Designing a minibinder for a bacterial response regulator domain

The chemical problem here is a mixed surface. An exposed helix offers greasy leucine and methionine side chains, while a nearby strand and loop offer hydroxyls, backbone polar groups and a carboxylate. A binder has to cover the greasy part without leaving polar groups buried and unpaired.

The target is a response regulatory domain-containing protein from the Bacteroidota/Chlorobiota group: MKMKNILFYSPDLSFCASVLMYFEKKYAVTTTNDFHQIEVFLKNSEFDMLILDSQPNEKIEQLICNIRPIPIIMTYVFTRNILTLESQIRSHVNAILYKPFDFEEMSGKIDILMAN

The starting design is a helical minibinder of 67 residues: SKVPEARRKRPRKLDEVVADVVELAQEEGVAGVTEVLKRLVRFYRLEVAKGNPEIYVDDALEFIKSQ

Structure prediction before any mutation:
């Protein structure tokens, strides 16, 4: 059985390392801390899911509107000042996980979205 | 080097060393960040299997360079 491929973006290198460790035997995870590399990876390889660890912003919105349809999870801290951008993003992402969460919560969300 | 000698001379948990290892690997042009992280995680797992839950930055860097 072929492992599902996940592209994980986070500016936090420790979070990138933790994701690699937690999911290594369950998913084929590719990580990047460089926002520009997201599109490069998506163009050069097939991924079953994109996970974006970032507060909503205009660059994220532009990215998610312009990539091919794959499941997208975003992770960030909820704040009231992002409600407008969050509302715009929700039509393009499949799930949002508000920090703090644990890896079991992330794994469960991934499993649900990957079941289809 | 941007990594202080004190942080190279004592072992620390993985999450405490990741940034230093990546910085040193980039200074030496060893590999891209994605590949460095993969090799670091592999090194850490091998060290944990030996009973070493804290690792030295320089040992990790040597392992990464050997891959």
């Amino acid at each position: 059985m072929k492992m599902k491929n996940i592209l994980f973006y986070s500016p936090d290198l420790s979070f990138c390392a933790s994701v690699l460790m937690y999911f290594e035997k369950k998913y084929a995870v590719t990580t990047t801390n460089d926002f520009h590399q997201i599109e490069v990876f998506l163009k050069n390889s097939e991924f079953d899911m994109l996970i974006l660890d970032s507060q909503p912003n205009e660059k994220i919105e532009q990215l998610i509107c312009n990539i091919r349809p794959i499941p997208i999870i975003m992770t960030y801290v909820f704040t009231r000042n992002i409600l407008t951008l969050e509302s715009q993003i929700r039509s393009h992402v499949n799930a949002i996980l508000y920090k703090p969460f644990d890896f079991e919560e992330m794994s469960g969300k991934i499993d649900i979205l990957m079941a289809n | 080097s941007k990594v202080p000698e004190a942080r190279r001379k004592r072992p620390r948990k993985l999450d405490e060393v990741v940034a230093d290892v990546v910085e040193l690997a980039q200074e030496e042009g060893v590999a891209g960040v994605t590949e460095v992280l993969k090799r670091l995680v592999r090194f850490y797992r091998l060290e944990v299997a030996k009973g070493n839950p804290e690792i030295y930055v320089d040992d990790a860097l040597e392992f990464i360079k050997s891959q």

All structures and binding effects described here are computed, not measured. Each round mutates the parent sequence, meaning the best design so far. Mutated residues belong to the binder, and the partners they touch belong to the target. Binder positions 14 to 22 lie in helix 2, and 33 to 47 in helix 3.

1. The first round changes alanine 19 to isoleucine, valine 33 to tyrosine and tyrosine 44 to arginine. Ala19 and Val33 graze the target's Leu13, Val33 also grazes Asn33, and Tyr44 rests on Met21. This binder is predicted to underperform the parent sequence badly. No reliable complex emerges. Putting a charge beside greasy Met21 could be responsible, as could the extra bulk near Leu13.

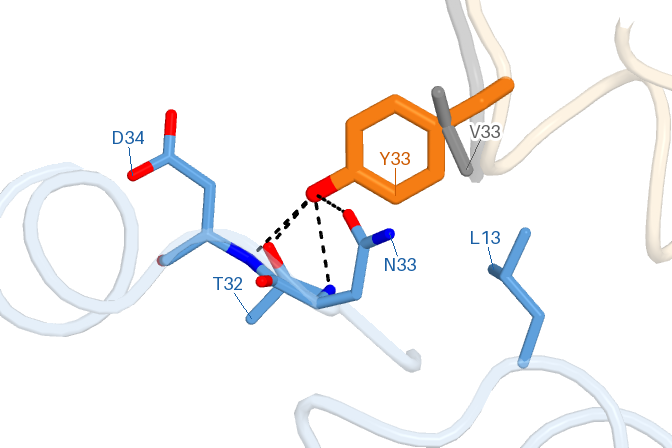
Valine 33 to tyrosine near the target's Leu13, Thr32, Asn33 and Asp34, with the old side chain gray, the new one orange and target residues blue. The close-ups each come from a single predicted structure, whose polar contacts are dashed; a bond that most other predictions lack is treated as absent in the text.

2. Next come aspartate 15 to valine, threonine 34 to aspartate and leucine 46 to glutamate. Asp15 makes a backbone hydrogen bond with the target's Ser14, Thr34 bonds to the Thr31 backbone, and Leu46 has no steady partner. Compared with the parent sequence, the variant gains predicted affinity, so all three are carried forward. Val15 keeps the hydrogen bond and adds packing on Ser14, and the binder's Arg45 now lies against Met21. Asp34 only brushes Thr31 and Phe41, and Glu46 makes no lasting contact. Replacing a charge with nonpolar packing at 15 is a plausible, though unproven, explanation.

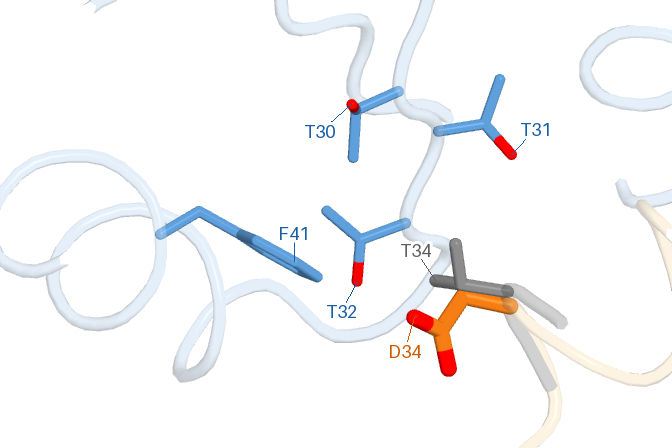
Threonine 34 to aspartate near the target's Thr30, Thr31, Thr32 and Phe41.

3. This round changes leucine 37 to isoleucine and lysine 38 to glutamate. Leu37 lightly touches the target's Leu13, Cys16, Ala17, Leu20 and Thr31, while Lys38 skims Leu20. The model says the pair likely diminishes binding sharply. Ile37 packs on Leu13 and Ala17, and Glu38 still skims Leu20. Elsewhere in the binder, Val33 gains Leu13 and Asp34 bonds to Thr32, but Val18 loses Ala17. These contacts do not explain so large a drop.

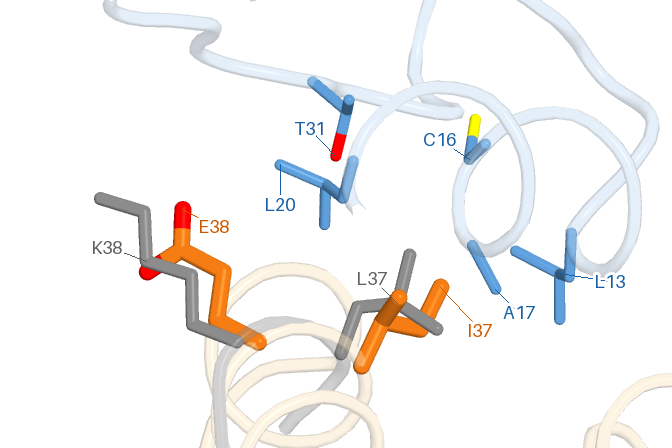
Leucine 37 to isoleucine and lysine 38 to glutamate, with the target's Leu13, Cys16, Ala17, Leu20 and Thr31.

4. The mutations are valine 15 to glutamine, leucine 37 to phenylalanine and tyrosine 44 to aspartate. Val15 sits on the target's Ser14, Leu37 loosely faces the helix around Leu20, and Tyr44 covers Met21. Predicted binding is much weaker, with no dependable docking. A carboxylate is a poor chemical match for methionine, and a rigid ring may not fit at 37.

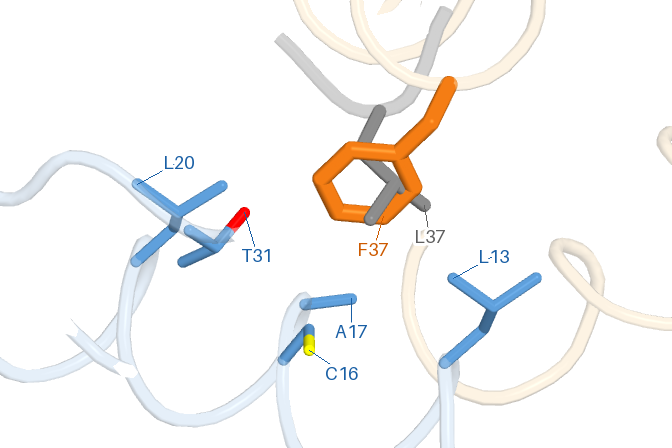
Leucine 37 to phenylalanine among the target's Leu13, Cys16, Ala17, Leu20 and Thr31.

5. Here we have alanine 31 to lysine in a loop, aspartate 34 to asparagine, and leucine 61 to phenylalanine in helix 4. Only Asp34 reaches the target, brushing Thr31 and Phe41. Swapping these in should leave an about equally good binder, and the parent sequence stays. Asn34 packs on Thr30 and hydrogen bonds to both the side chain and backbone of Thr31, while Lys31 and Phe61 find no steady partner. The binder's Leu37 and Lys38 settle onto Leu20, but Val41 loses Leu20 and Arg45 loses its packing on Met21. The gains and losses may cancel.

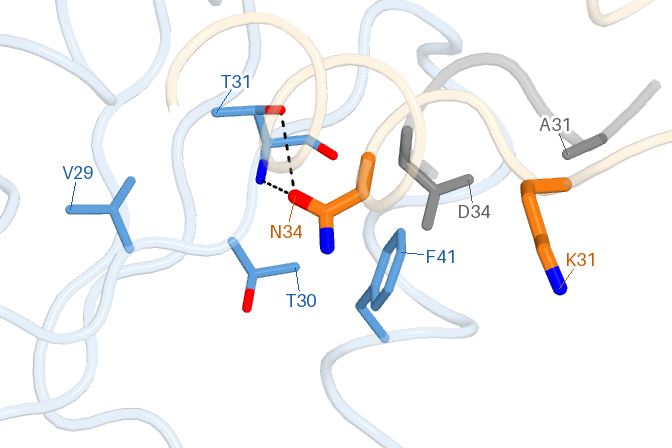
Aspartate 34 to asparagine and alanine 31 to lysine, with the target's Val29, Thr30, Thr31 and Phe41.

6. This round pairs alanine 19 to methionine with tyrosine 44 to phenylalanine. Ala19 has no steady contact at this stage, and Tyr44 lies on the target's Met21. This binder outperforms the parent sequence in predicted binding, and both mutations are kept. Met19 just reaches Leu13, and Phe44 stays on Met21. The binder's Asp34 now packs on Thr30 and bonds to the Thr31 side chain and backbone, while Val41 gives up Leu20 and Arg45 its packing on Met21. A ring without a hydroxyl may suit methionine better, though neither mutation is tested alone.

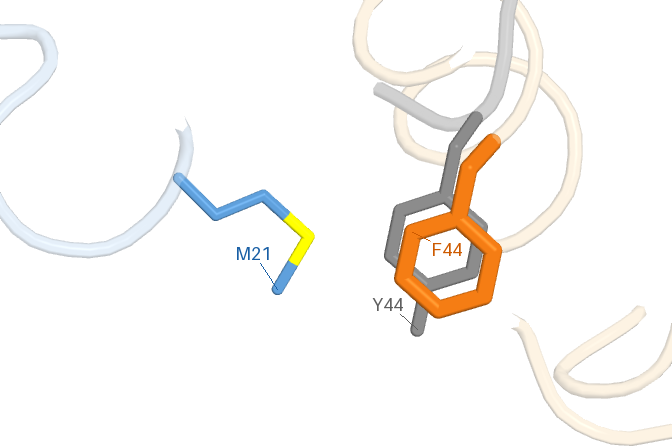
Tyrosine 44 to phenylalanine beside the target's Met21.

7. Now the changes are phenylalanine 44 to tyrosine and tyrosine 56 to alanine. Phe44 covers the target's Met21, while Tyr56, in a loop, has no steady target contact. Against the parent sequence, predicted affinity shows a large loss. Tyr44 still covers Met21, Ala56 has no partner, and the binder's Met19 and Val41 gain Leu13 and Leu20 respectively. However, Asp34 loses its Thr30 packing and Thr31 bonds. Earlier parents tolerated Tyr44, so removing Tyr56 may contribute, perhaps by loosening the binder's fold.

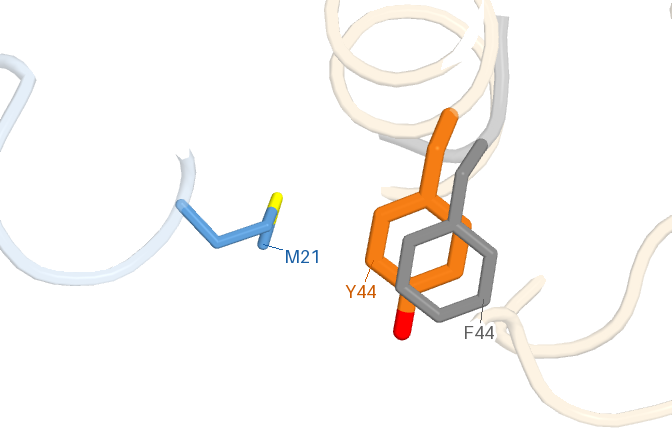
Phenylalanine 44 to tyrosine beside the target's Met21.

8. This round takes valine 22 to leucine, leucine 37 to phenylalanine and phenylalanine 44 to isoleucine. The old residues pack on the target's Leu13, Leu20 and Met21, respectively. According to the model, binding likely falls steeply, and the binder cannot be placed with confidence. All three replacements are hydrophobic, which suggests that shape matters as well as greasiness.

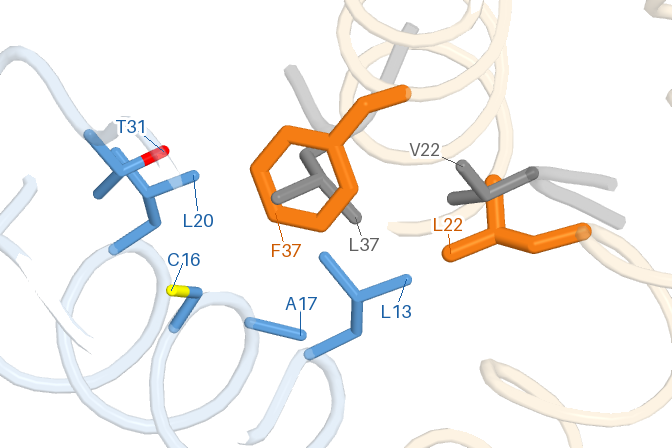
Leucine 37 to phenylalanine and valine 22 to leucine, with the target's Leu13, Cys16, Ala17, Leu20 and Thr31.

9. The set here is valine 18 to asparagine, aspartate 34 to glutamine and arginine 45 to asparagine. Val18 nestles against the target's Leu13, Ser14 and Ala17, and Asp34 holds Thr30 and Thr31. Arg45 bonds to the Met21 backbone and forms a salt bridge with Glu24. Computed binding is far weaker, with no credible complex. Asparagine is probably too polar for 18, and at 45 it lacks arginine's reach and charge.

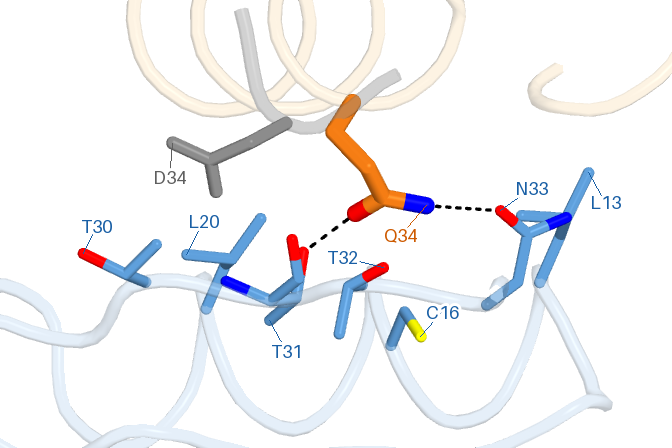
Aspartate 34 to glutamine, with the target's Leu13, Cys16, Leu20 and Thr30 through Asn33.

10. Next are leucine 14 to methionine, leucine 37 to phenylalanine and phenylalanine 44 to leucine. Leu14 and Phe44 both contact the target's Met21, and Leu37 contacts Leu20. These swaps are expected to leave a much weaker binder, and its placement is uncertain. Phe37 is again a suspect, but so is losing the flat ring against Met21.

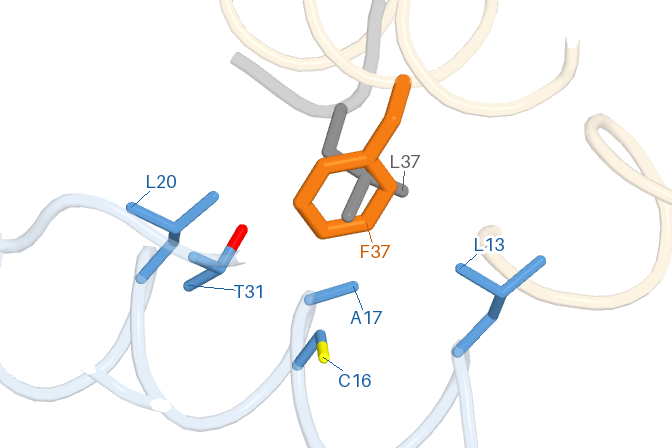
Leucine 37 to phenylalanine, with the target's Leu13, Cys16, Ala17, Leu20 and Thr31.

11. This round changes valine 33 to isoleucine, leucine 37 to phenylalanine and arginine 45 to methionine. Val33 grazes the target's Leu13 and Asn33, Leu37 rests on Leu20, and Arg45 engages Glu24 and the Met21 backbone. The variant falls far short of the parent sequence in predicted binding and has no reliable docked structure. Methionine cannot form a salt bridge. Every Phe37 variant so far has also lost its docking, which hints at crowding, although other mutations always accompany it.

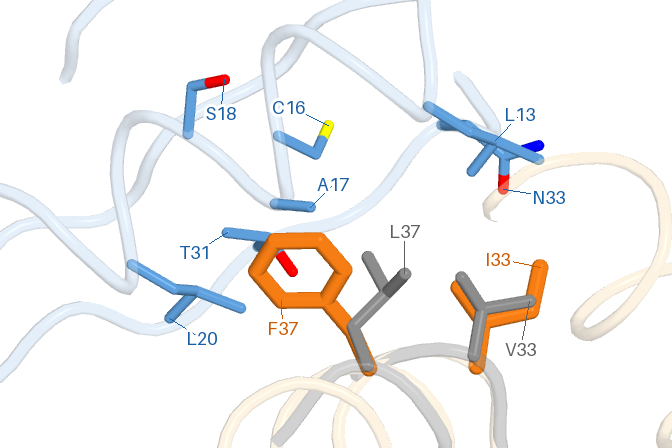
Leucine 37 to phenylalanine and valine 33 to isoleucine, laid onto the earlier design's pose near the target's Leu13, Cys16, Ala17, Leu20, Thr31 and Asn33.

12. The pair is leucine 14 to arginine and lysine 38 to isoleucine. Leu14 packs on the target's Met21, while Lys38 lies along Leu20 and bonds to the Val29 backbone. Relative to the parent sequence, the model shows a large loss of affinity. Arg14 hardly reaches Met21, Ile38 has no steady contact, and the binder's Asp34 loses its hold on Thr30 and Thr31. New packing by Met19 and Val33 on Leu13, and by Val41 on Leu20, apparently cannot compensate. Lysine probably fits here because it combines a greasy stem with a hydrogen-bonding tip.

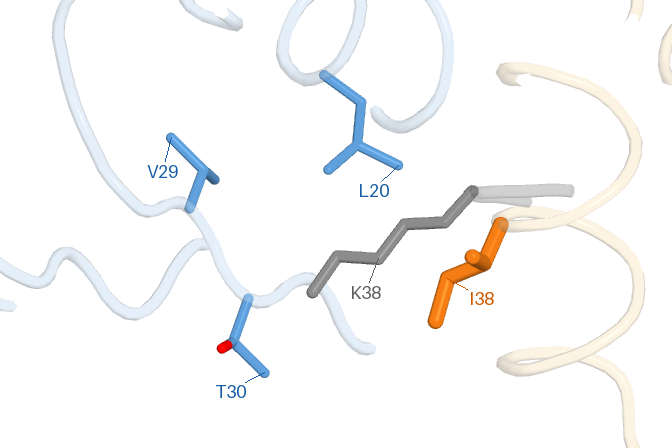
Lysine 38 to isoleucine near the target's Leu20, Val29 and Thr30.

13. Here the mutations are leucine 14 to alanine and leucine 37 to methionine, at positions that cover the target's Met21 and Leu20, respectively. The model says they likely weaken binding greatly, and it finds no convincing complex. Alanine may be too short to reach Met21, and flexible methionine may not reproduce leucine's fit.

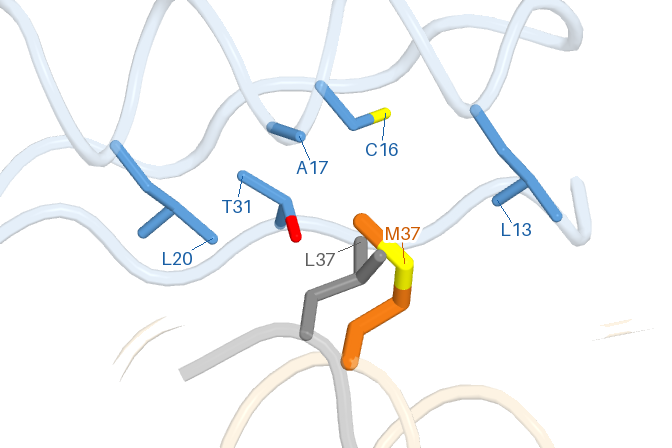
Leucine 37 to methionine among the target's Leu13, Cys16, Ala17, Leu20 and Thr31.

14. This round combines lysine 38 to leucine with arginine 45 to asparagine. Lys38 contacts the target's Leu20 and Val29 backbone, and Arg45 contacts Glu24 and the Met21 backbone. Predicted binding is much weaker, and no trustworthy arrangement appears. Removing both long, positive side chains plausibly costs their polar anchors.

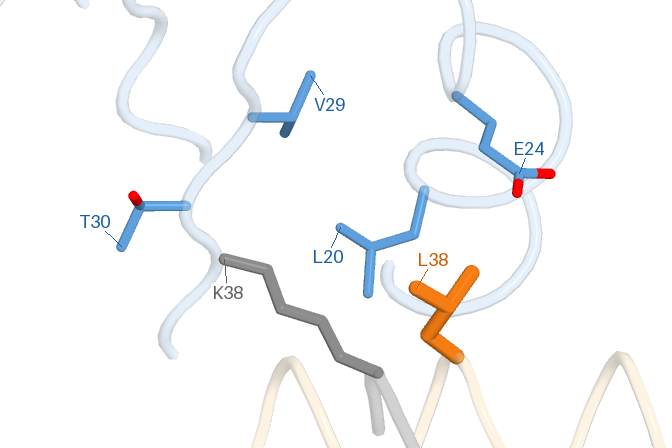
Lysine 38 to leucine near the target's Leu20, Glu24, Val29 and Thr30.

15. The changes are valine 15 to methionine, methionine 19 to alanine and glutamate 47 to methionine. Val15 packs on the target's Ser14 and makes a backbone hydrogen bond with it, Met19 grazes Leu13, and Glu47 has no steady partner. Swapping these in yields a stronger predicted binder, which becomes the parent sequence. Met15 keeps both Ser14 interactions and extends across Ala17 and Ser18. Ala19 still grazes Leu13, and Met47 makes no lasting contact. The wider coverage at 15 is the likeliest reason, though it is not isolated.

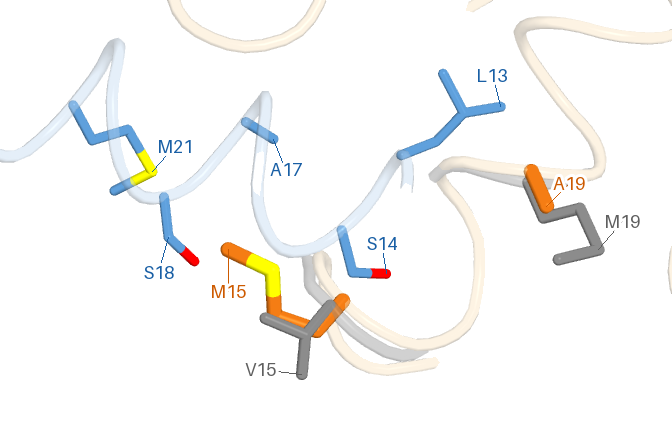
Valine 15 to methionine and methionine 19 to alanine, with the target's Leu13, Ser14, Ala17, Ser18 and Met21.

16. This round changes valine 18 to asparagine and aspartate 34 to histidine. Val18 sits against the target's Leu13, Ser14 and Ala17, and Asp34 packs on Thr30 and bonds to Thr31. This binder is predicted to underperform the parent sequence by a wide margin, with no reliable complex. As in round 9, a polar residue at 18 arrives with a larger one at 34, so either could be responsible.

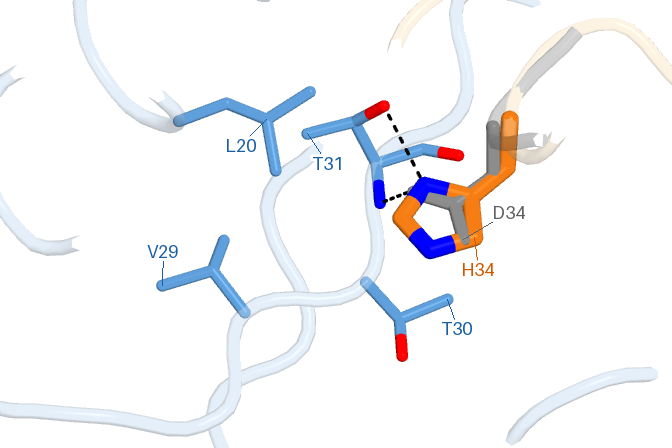
Aspartate 34 to histidine near the target's Leu20, Val29, Thr30 and Thr31.

The best design comes from round 15. It carries Met15, Asp34, Phe44, Glu46 and Met47, has a confidently modelled interface, and is predicted to bind far better than the starting design.

Its sequence is: SKVPEARRKRPRKLMEVVADVVELAQEEGVAGVDEVLKRLVRFFREMVAKGNPEIYVDDALEFIKSQ

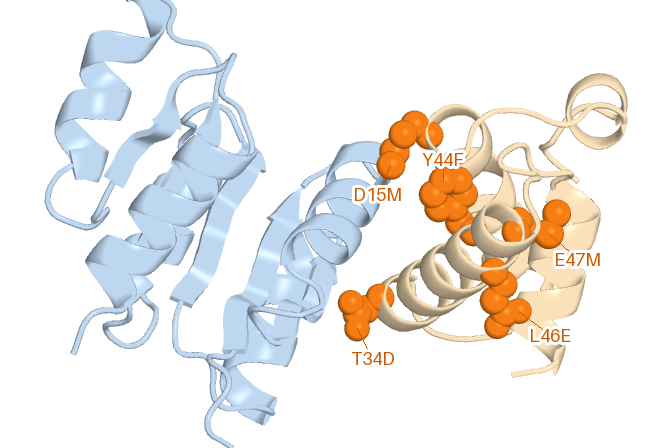
The final complex, with the target pale blue, the binder pale orange and side chains that differ from the start as orange spheres.

So what does this target want? The predictions favor closely fitted nonpolar cover along its exposed helix. The binder's Val18 and Val22 cover the target's Leu13, Leu37 covers Cys16 and Leu20, and Leu14, Val41 and Phe44 surround Met21. A long, uncharged side chain such as methionine at 15 extends that cover over Ser14, Ala17 and Ser18.

Around this patch, they favor a short polar residue at binder position 34, aspartate or possibly asparagine, to bond with the target's Thr31. They also favor lysine at 38 for Leu20 and the Val29 backbone, and arginine at 45 for Glu24 and the Met21 backbone.

They disfavor charges at binder positions 14 and 44, a polar residue at 18, loss of the ring at 44, replacement of Leu37 (phenylalanine is the most tested), and removal of the positive side chains at 38 and 45. Because the mutations always come in groups, these are patterns across variants, and no single position's effect is established.